# Designing a minibinder for a lipocalin-like domain-containing protein

The target was a lipocalin-like domain-containing protein from the Bacteroidota/Chlorobiota group.

Target sequence: MKKLLLSLFVLILLATCSSPKTESIQENLAGLWSLKAMDIQDSIGVWHQWNGGMQGYLLYDGLGHGALHLLTKDYEDFDISFNNFDESAPLEALRHLNNSYVYIANYRVLTDEGIVEHERISHSNPGDWGKIVKRKFSFNGDTLILQPVEDENAALRLKWLKEK

Starting binder sequence: MTPKEALEEMEKEIREMKRKIRKALRKNPDFKKMSEKKKKAYVDSLYNLIGVDGGEAEFKALMDILGLNQ

The predicted pose of the binder on its target:
Amino acid sequence: MKKLLLSLFVLILLATCSSPKTESIQENLAGLWSLKAMDIQDSIGVWHQWNGGMQGYLLYDGLGHGALHLLTKDYEDFDISFNNFDESAPLEALRHLNNSYVYIANYRVLTDEGIVEHERISHSNPGDWGKIVKRKFSFNGDTLILQPVEDENAALRLKWLKEK
Amino acid sequence: MTPKEALEEMEKEIREMKRKIRKALRKNPDFKKMSEKKKKAYVDSLYNLIGVDGGEAEFKALMDILGLNQ
Repeated sequence: MKKLLLSLFVLILLATCSSPKTESIQENLAGLWSLKAMDIQDSIGVWHQWNGGMQGYLLYDGLGHGALHLLTKDYEDFDISFNNFDESAPLEALRHLNNSYVYIANYRVLTDEGIVEHERISHSNPGDWGKIVKRKFSFNGDTLILQPVEDENAALRLKWLKEK
Repeated sequence: MTPKEALEEMEKEIREMKRKIRKALRKNPDFKKMSEKKKKAYVDSLYNLIGVDGGEAEFKALMDILGLNQ
């Protein structure tokens, strides 16, 4: 009885002994974020802010799950309705669907590397489910900056504002 | 317009925009030294900022930001 209770107590202590820095980052990431801007890196490595193109949301649920949903900018102003299964979908509906980019992921913080890792468990692009991607993160005031580390995406970074 | 016709139009728009982006980058020294894989990724990234419904105004604005306009 005593040895079992002590072993359980040690296991509970080990399970709760994440670093204070990692816990702070996880708390700061948790929430709903709206896309503030996208940055593009030019050929000499200088970052430029792009304010056009897309809007969207990033969710970290604080329980190890995240979601990304990128959408056509100002799509709420479209006066269209369509059925995804309708063979007669209008061109602007297909453009909106093509601009949409969605995944759900497990996430974890790699504190020493300054990385949040996303294991995509579903994806709007069928070939991308199950793939793990890495994002360098930084906080600049109220802004979260996520930059892909994979070479094919490293010219873009996304800037996020937390919703209240 | 049928769904097939809409998809064909969208594919044409994508190809034409990516061709314009590659043309704007063709003589840039740093782009020229990229691998073909990195060139494709960079063009795709620029296209993603413009989008399928993007037009000449969005293309020109992006090229101006990157210093690629004449």

All structures and outcomes described here were predicted by computation, and none was tested experimentally.

## 1. L7W/L49P

In the starting binder, Leu7 in helix 1 lay against target Leu94. Leu49 in helix 3 touched target Met38, Ile40, Trp50 and Leu156, and its backbone hydrogen-bonded to Trp50.

For this variant, predicted affinity declined sharply. No reliable complex was obtained. Proline may have disrupted helix 3, although the bulky tryptophan could also have contributed.

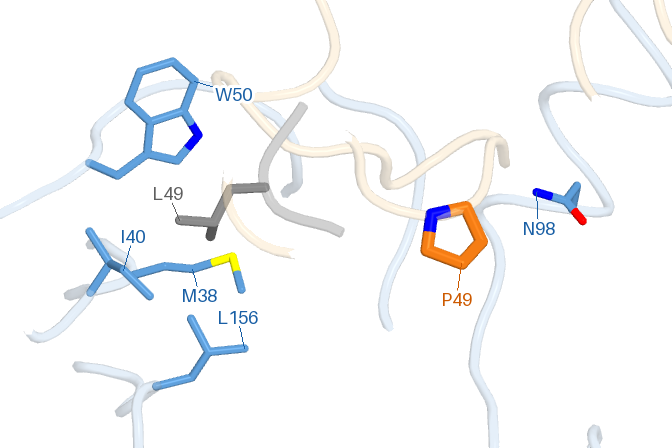
L49P laid onto the earlier pose near target Met38, Ile40, Trp50 and Leu156, with the old side chain gray, the new one orange and target residues blue. Dashes in these pictures mark polar contacts in a single prediction; the text counts only contacts that most of the models share.

## 2. V52Q/L62Y

Binder Val52 in helix 3 touched target Arg95 and Asn98 and made a backbone hydrogen bond to Asn99. Leu62 in helix 4 rested on target Trp50.

Predicted affinity went down steeply, leaving the starting design as the incumbent. The variant could not be placed with confidence. Either of the larger, more polar side chains may have fitted poorly.

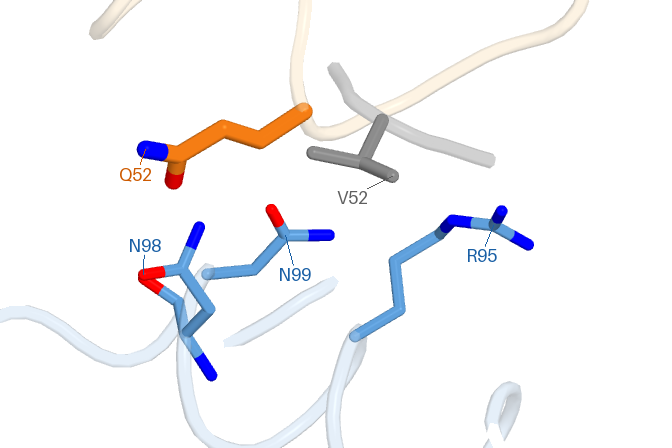
V52Q with target Arg95, Asn98 and Asn99.

## 3. N28D

Asn28, in a binder loop, hydrogen-bonded to target Ser43.

N28D was predicted to enhance affinity, and this design became the incumbent. Asp28 kept the bond, perhaps strengthening it as a charged acceptor. Nearby, binder Asp30 reached target Ile44 and binder Tyr42 bonded to the Ser43 backbone, while some contacts elsewhere were lost.

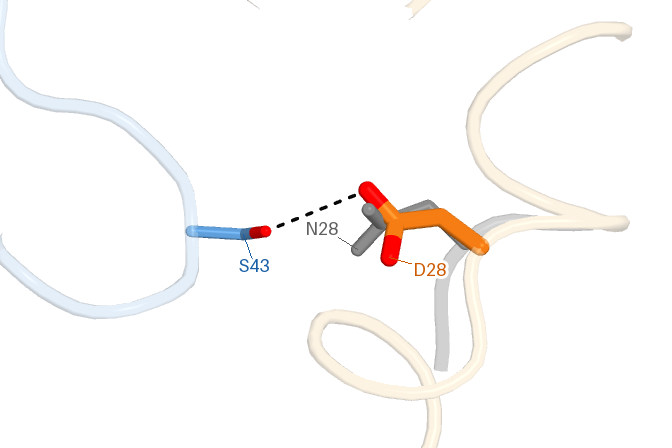
N28D with target Ser43.

## 4. A6V/E9K

In helix 1, binder Ala6 grazed target Leu91 and Leu94, and Glu9 had only marginal contact with target Leu91 and Arg95.

Following A6V/E9K, the target was expected to be bound about as well as by the incumbent, which stayed. Val6 packed against both leucines, Lys9 remained peripheral, and binder Met1 lost contact with target Leu91. The gain and loss may have cancelled.

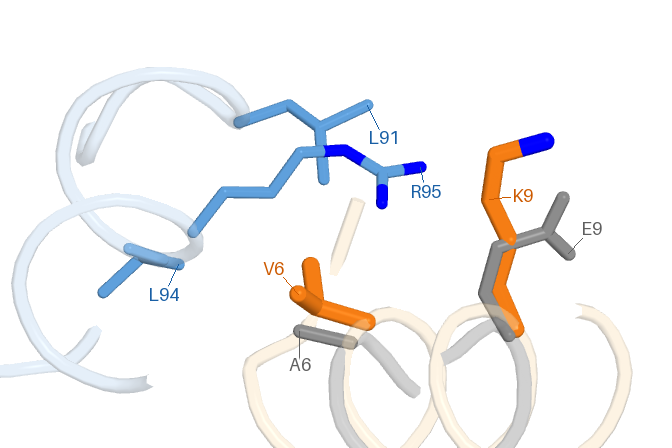
A6V/E9K with target Leu91, Leu94 and Arg95.

## 5. M10F/A61S

Binder Met10 in helix 1 lay against target Arg95 and Asn98, while Ala61 in helix 4 scarcely reached target Trp50.

Modelled affinity improved, and both replacements were carried forward. Phe10 kept methionine's partners and added target Leu91 and Leu94, whereas Ser61 remained marginal. The ring probably covered this target helix more fully, though neither replacement was tried alone.

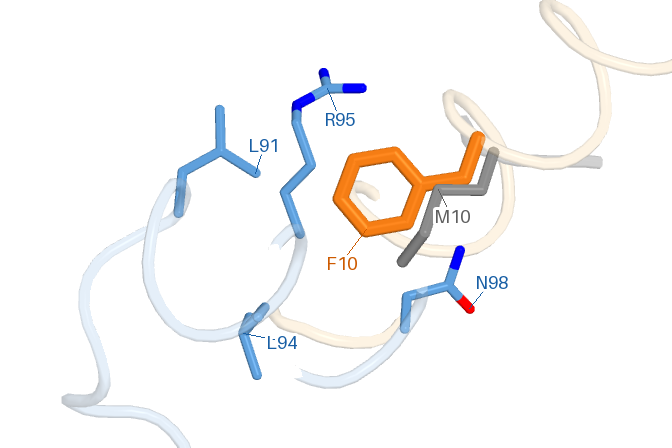
M10F with target Leu91, Leu94, Arg95 and Asn98.

## 6. L7K/L66V

Binder Leu7 now only brushed target Asn98. Leu66 in helix 4 sat against target Ile40 and Asp42.

Predicted affinity fell far below the incumbent's, with no dependable pose. Valine is shorter and less favorable in helices than leucine, so it may have weakened the packing, but this design could not separate its effect from lysine's.

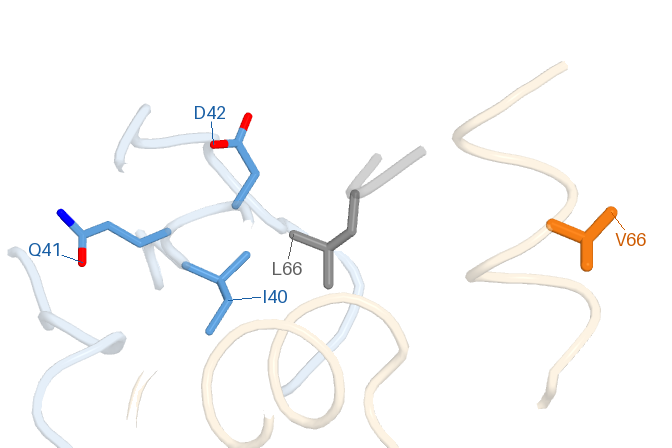
L66V laid onto the earlier pose, with target Ile40, Gln41 and Asp42.

## 7. E9L/D53G

Binder Glu9 had no persistent target contact. Asp53, in the loop after helix 3, lightly touched target Gly52, Gly53 and Asn99.

The pair was computed to enhance affinity and was kept. Leu9 packed against target Leu91, and the backbone of binder Gly53 bonded to target Asn99. New backbone hydrogen bonds also joined binder Met1 to target Ala89 and binder Gly54 to target Gly52. Added hydrophobic contact, a more adaptable loop, or both could explain the gain.

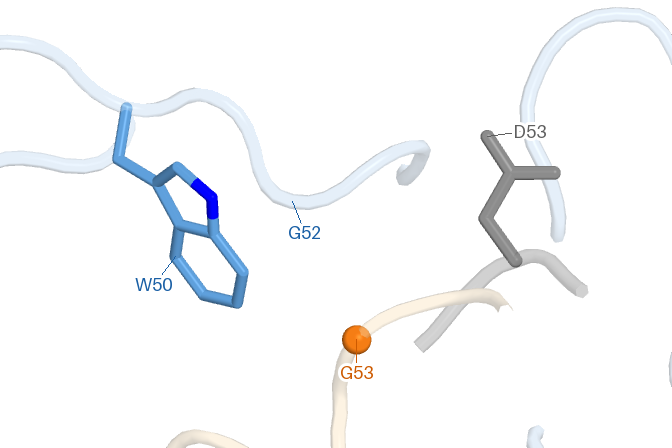
D53G with target Trp50 and Gly52, the old binder laid onto the new pose.

## 8. F10E

Binder Phe10 covered target Leu91, Leu94, Arg95 and Asn98.

Following F10E, the target was expected to be bound far worse than by the incumbent. Glu10 made only a hydrogen bond to Asn98, which apparently could not compensate for the ring's broad nonpolar packing.

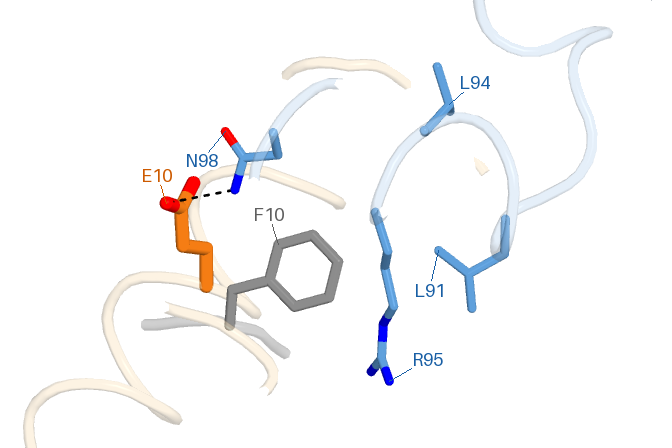
F10E with target Leu91, Leu94, Arg95 and Asn98.

## 9. L49K

Binder Leu49 sat among target Ile40, Trp50 and Leu156.

For L49K, modelled affinity declined greatly. Lys49 kept Trp50 and Leu156 but lost Ile40, and the backbone bonds of binder Gly53 and Gly54 disappeared. Placing a charge in this hydrophobic patch was probably costly.

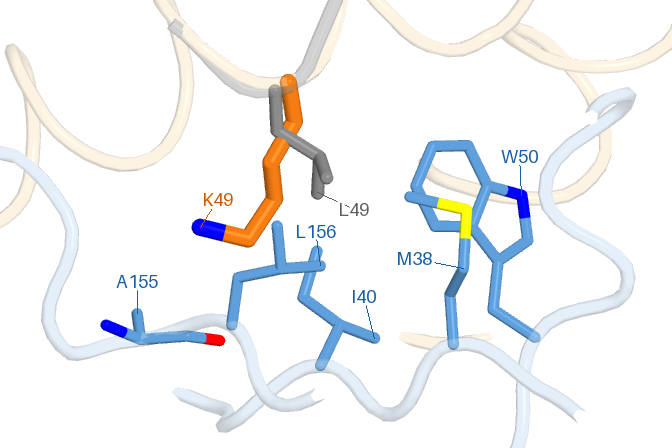
L49K with target Ile40, Trp50 and Leu156.

## 10. L46S

Binder Leu46 in helix 3 rested on Ile40 in a target strand.

Predicted affinity went down by a large margin. Ser46 hardly reached Ile40, and binder Asp44 and Asn48 lost their contacts with target Glu152. Small, polar serine likely left Ile40 poorly covered and loosened the seating of the helix.

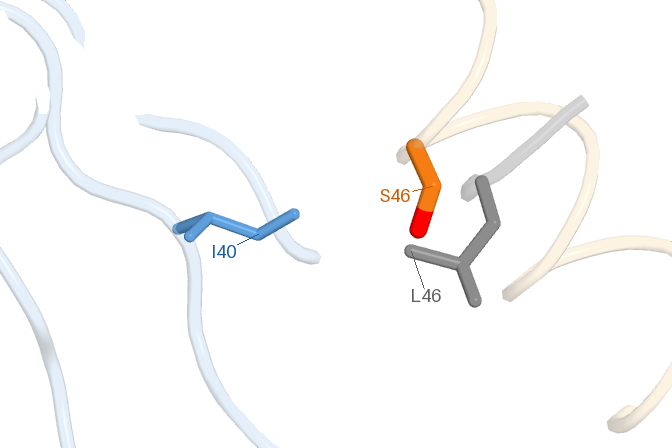
L46S with target Ile40.

## 11. L49A

The incumbent still had Leu49 against target Ile40, Trp50 and Leu156.

L49A was an affinity-enhancing change in the prediction and was adopted. Ala49 retained Trp50 and Leu156, and binder Ser45 gained a hydrogen bond to the backbone of target Ala155. Lysine had produced that bond too, so it was unlikely to be the whole explanation. A small, uncharged side chain may have let helix 3 settle without disturbing the following loop.

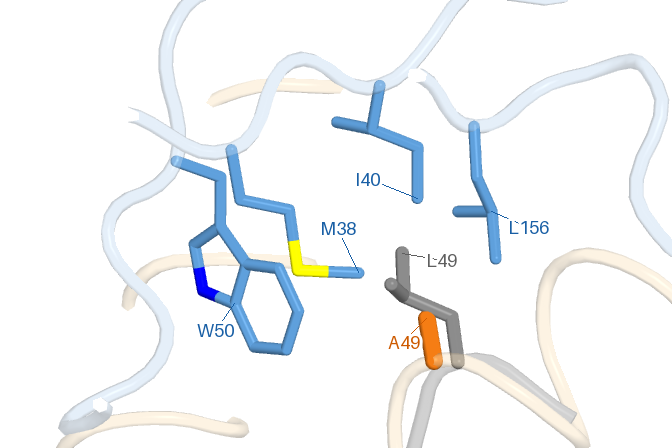
L49A with target Met38, Ile40, Trp50 and Leu156.

## 12. V52T/L62I

Binder Val52 now contacted target Met38 and Met54, while Leu62 lay against target Ile40 and Trp50.

Following these replacements, predicted binding was weaker than the incumbent's. Thr52 kept only Met38, whereas Ile62 retained both partners. The lost contact alone could not establish which replacement was responsible.

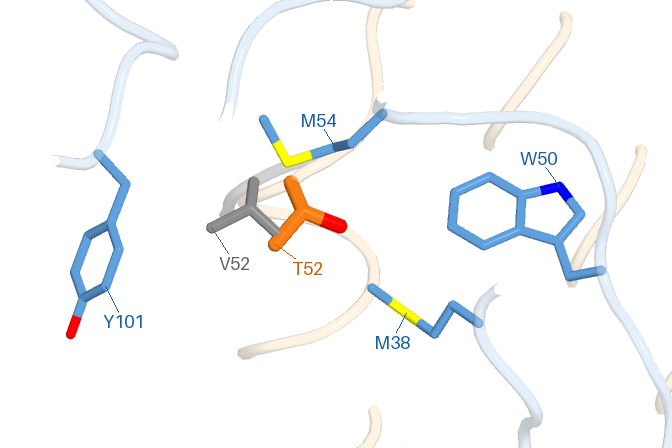
V52T with target Met38, Trp50, Met54 and Tyr101.

## 13. L62I/I65T

Binder Leu62 touched target Ile40 and Trp50, and Ile65, one turn along helix 4, touched target His48 and Trp50.

Computed affinity declined, and the pair was dropped. Ile62 lost Ile40, Thr65 lost Trp50, and binder Met1 and Gly53 lost backbone bonds. Thinner hydrophobic coverage by helix 4 was a plausible cause.

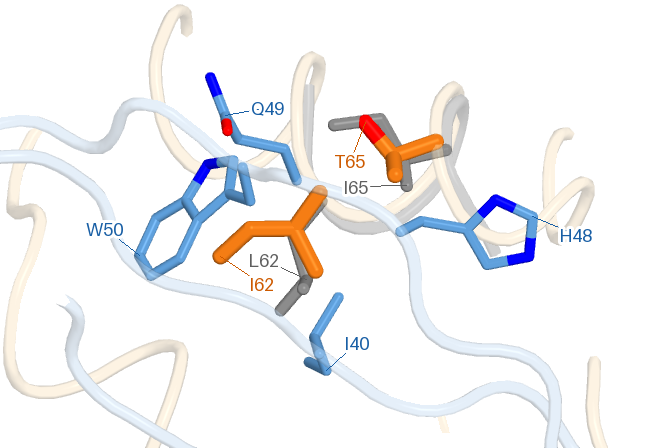
L62I/I65T with target Ile40, His48 and Trp50.

## 14. L7K

Binder Leu7 made only glancing contact with target Asn98.

Predicted affinity stayed about the same, and the incumbent remained. Lys7 had no lasting target contact, consistent with a tolerant position. This pointed to L66V as the likelier problem in design 6, although the binder had since changed.

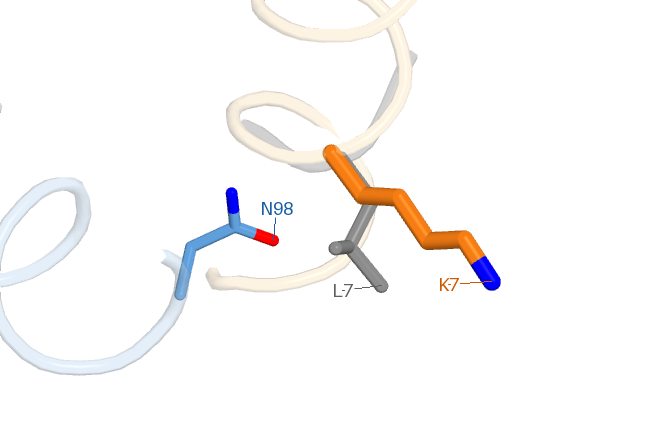
L7K with target Asn98.

## 15. V52T

Binder Val52, lying against target Met38 and Met54, was replaced on its own.

V52T was predicted to be roughly affinity-neutral and was not kept. Thr52 only skimmed those methionines and target Asn99. Its valine-like shape may have made it tolerable.

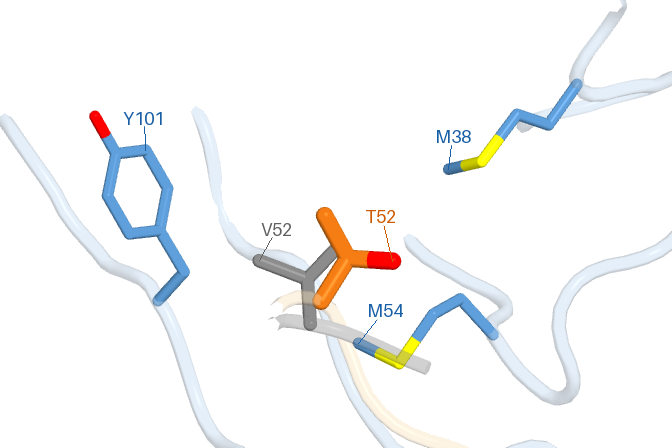
V52T with target Met38, Met54 and Tyr101.

## 16. L62I

Binder Leu62, in contact with target Ile40 and Trp50, was also replaced alone.

Following L62I, the target was expected to be bound worse than by the incumbent. Ile62 kept both partners, so the contacts did not explain the loss; branching next to the backbone may have suited the helix less well. The result implicated L62I in design 12 and left the effect of I65T in design 13 uncertain.

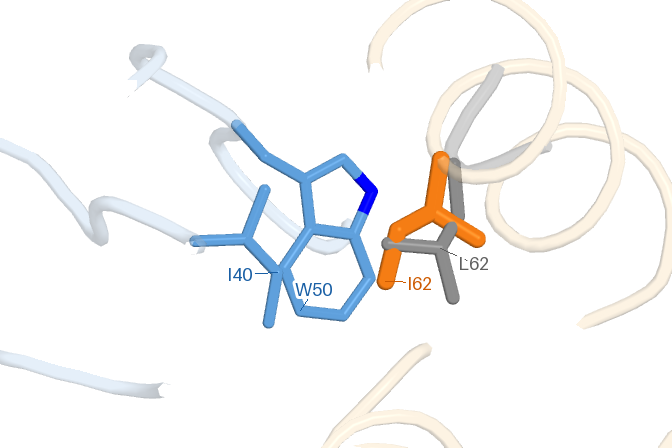
L62I with target Ile40 and Trp50.

## 17. D30N

Binder Asp30 in helix 2 lay against Ser43 and Ile44 in a target loop.

For D30N, modelled affinity held about steady, and the incumbent was retained. Asn30 made the same contacts, suggesting that the charge mattered little.

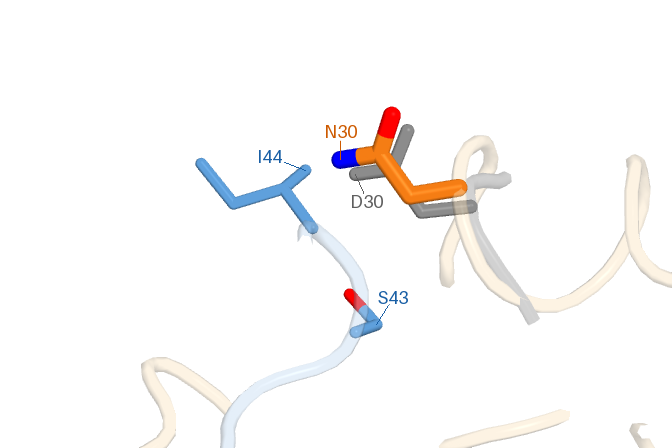
D30N with target Ser43 and Ile44.

## The final design and what the target wanted

The best design carried E9L/M10F/N28D/L49A/D53G/A61S. It was predicted to bind far better than the starting binder, with a confidently modelled interface.

Final binder sequence: MTPKEALELFEKEIREMKRKIRKALRKDPDFKKMSEKKKKAYVDSLYNAIGVGGGEAEFKSLMDILGLNQ

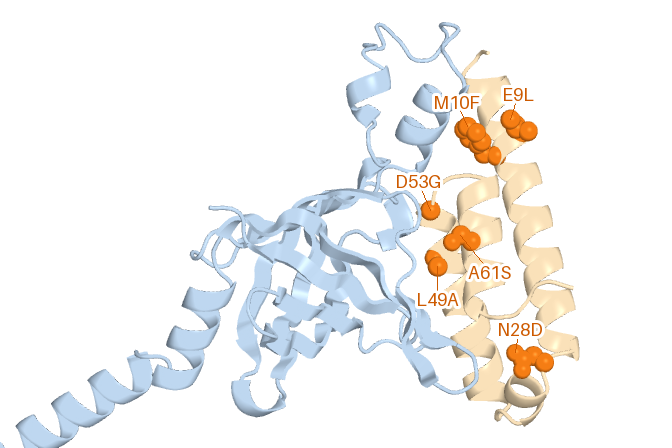
The final complex, with the target pale blue, the binder pale orange and side chains that differ from the start as orange spheres.

On binder helix 1, the predictions favored nonpolar coverage of target Leu91 and Leu94, supplied by aromatic Phe10 and neighboring Leu9, beside a salt bridge from Glu13 to target Arg95. Around target Ile40 and Trp50, they favored leucines at binder positions 46, 62 and probably 66, with a small alanine at 49; Ile65 added further packing.

The favored binder loops had aspartate at 28 and glycine at 53, though glycine was tried only together with Leu9. Binder Tyr42, Ser45 and Asn48 hydrogen-bonded to the target backbone but were never varied. Positions 7, 30 and 52 tolerated lysine, asparagine and threonine, respectively.

The predictions argued against glutamate at 10, serine at 46, lysine at 49 and even the conservative isoleucine at 62. Tryptophan at 7, proline at 49, glutamine at 52, tyrosine at 62 and valine at 66 also appeared risky, on the evidence of paired replacements only.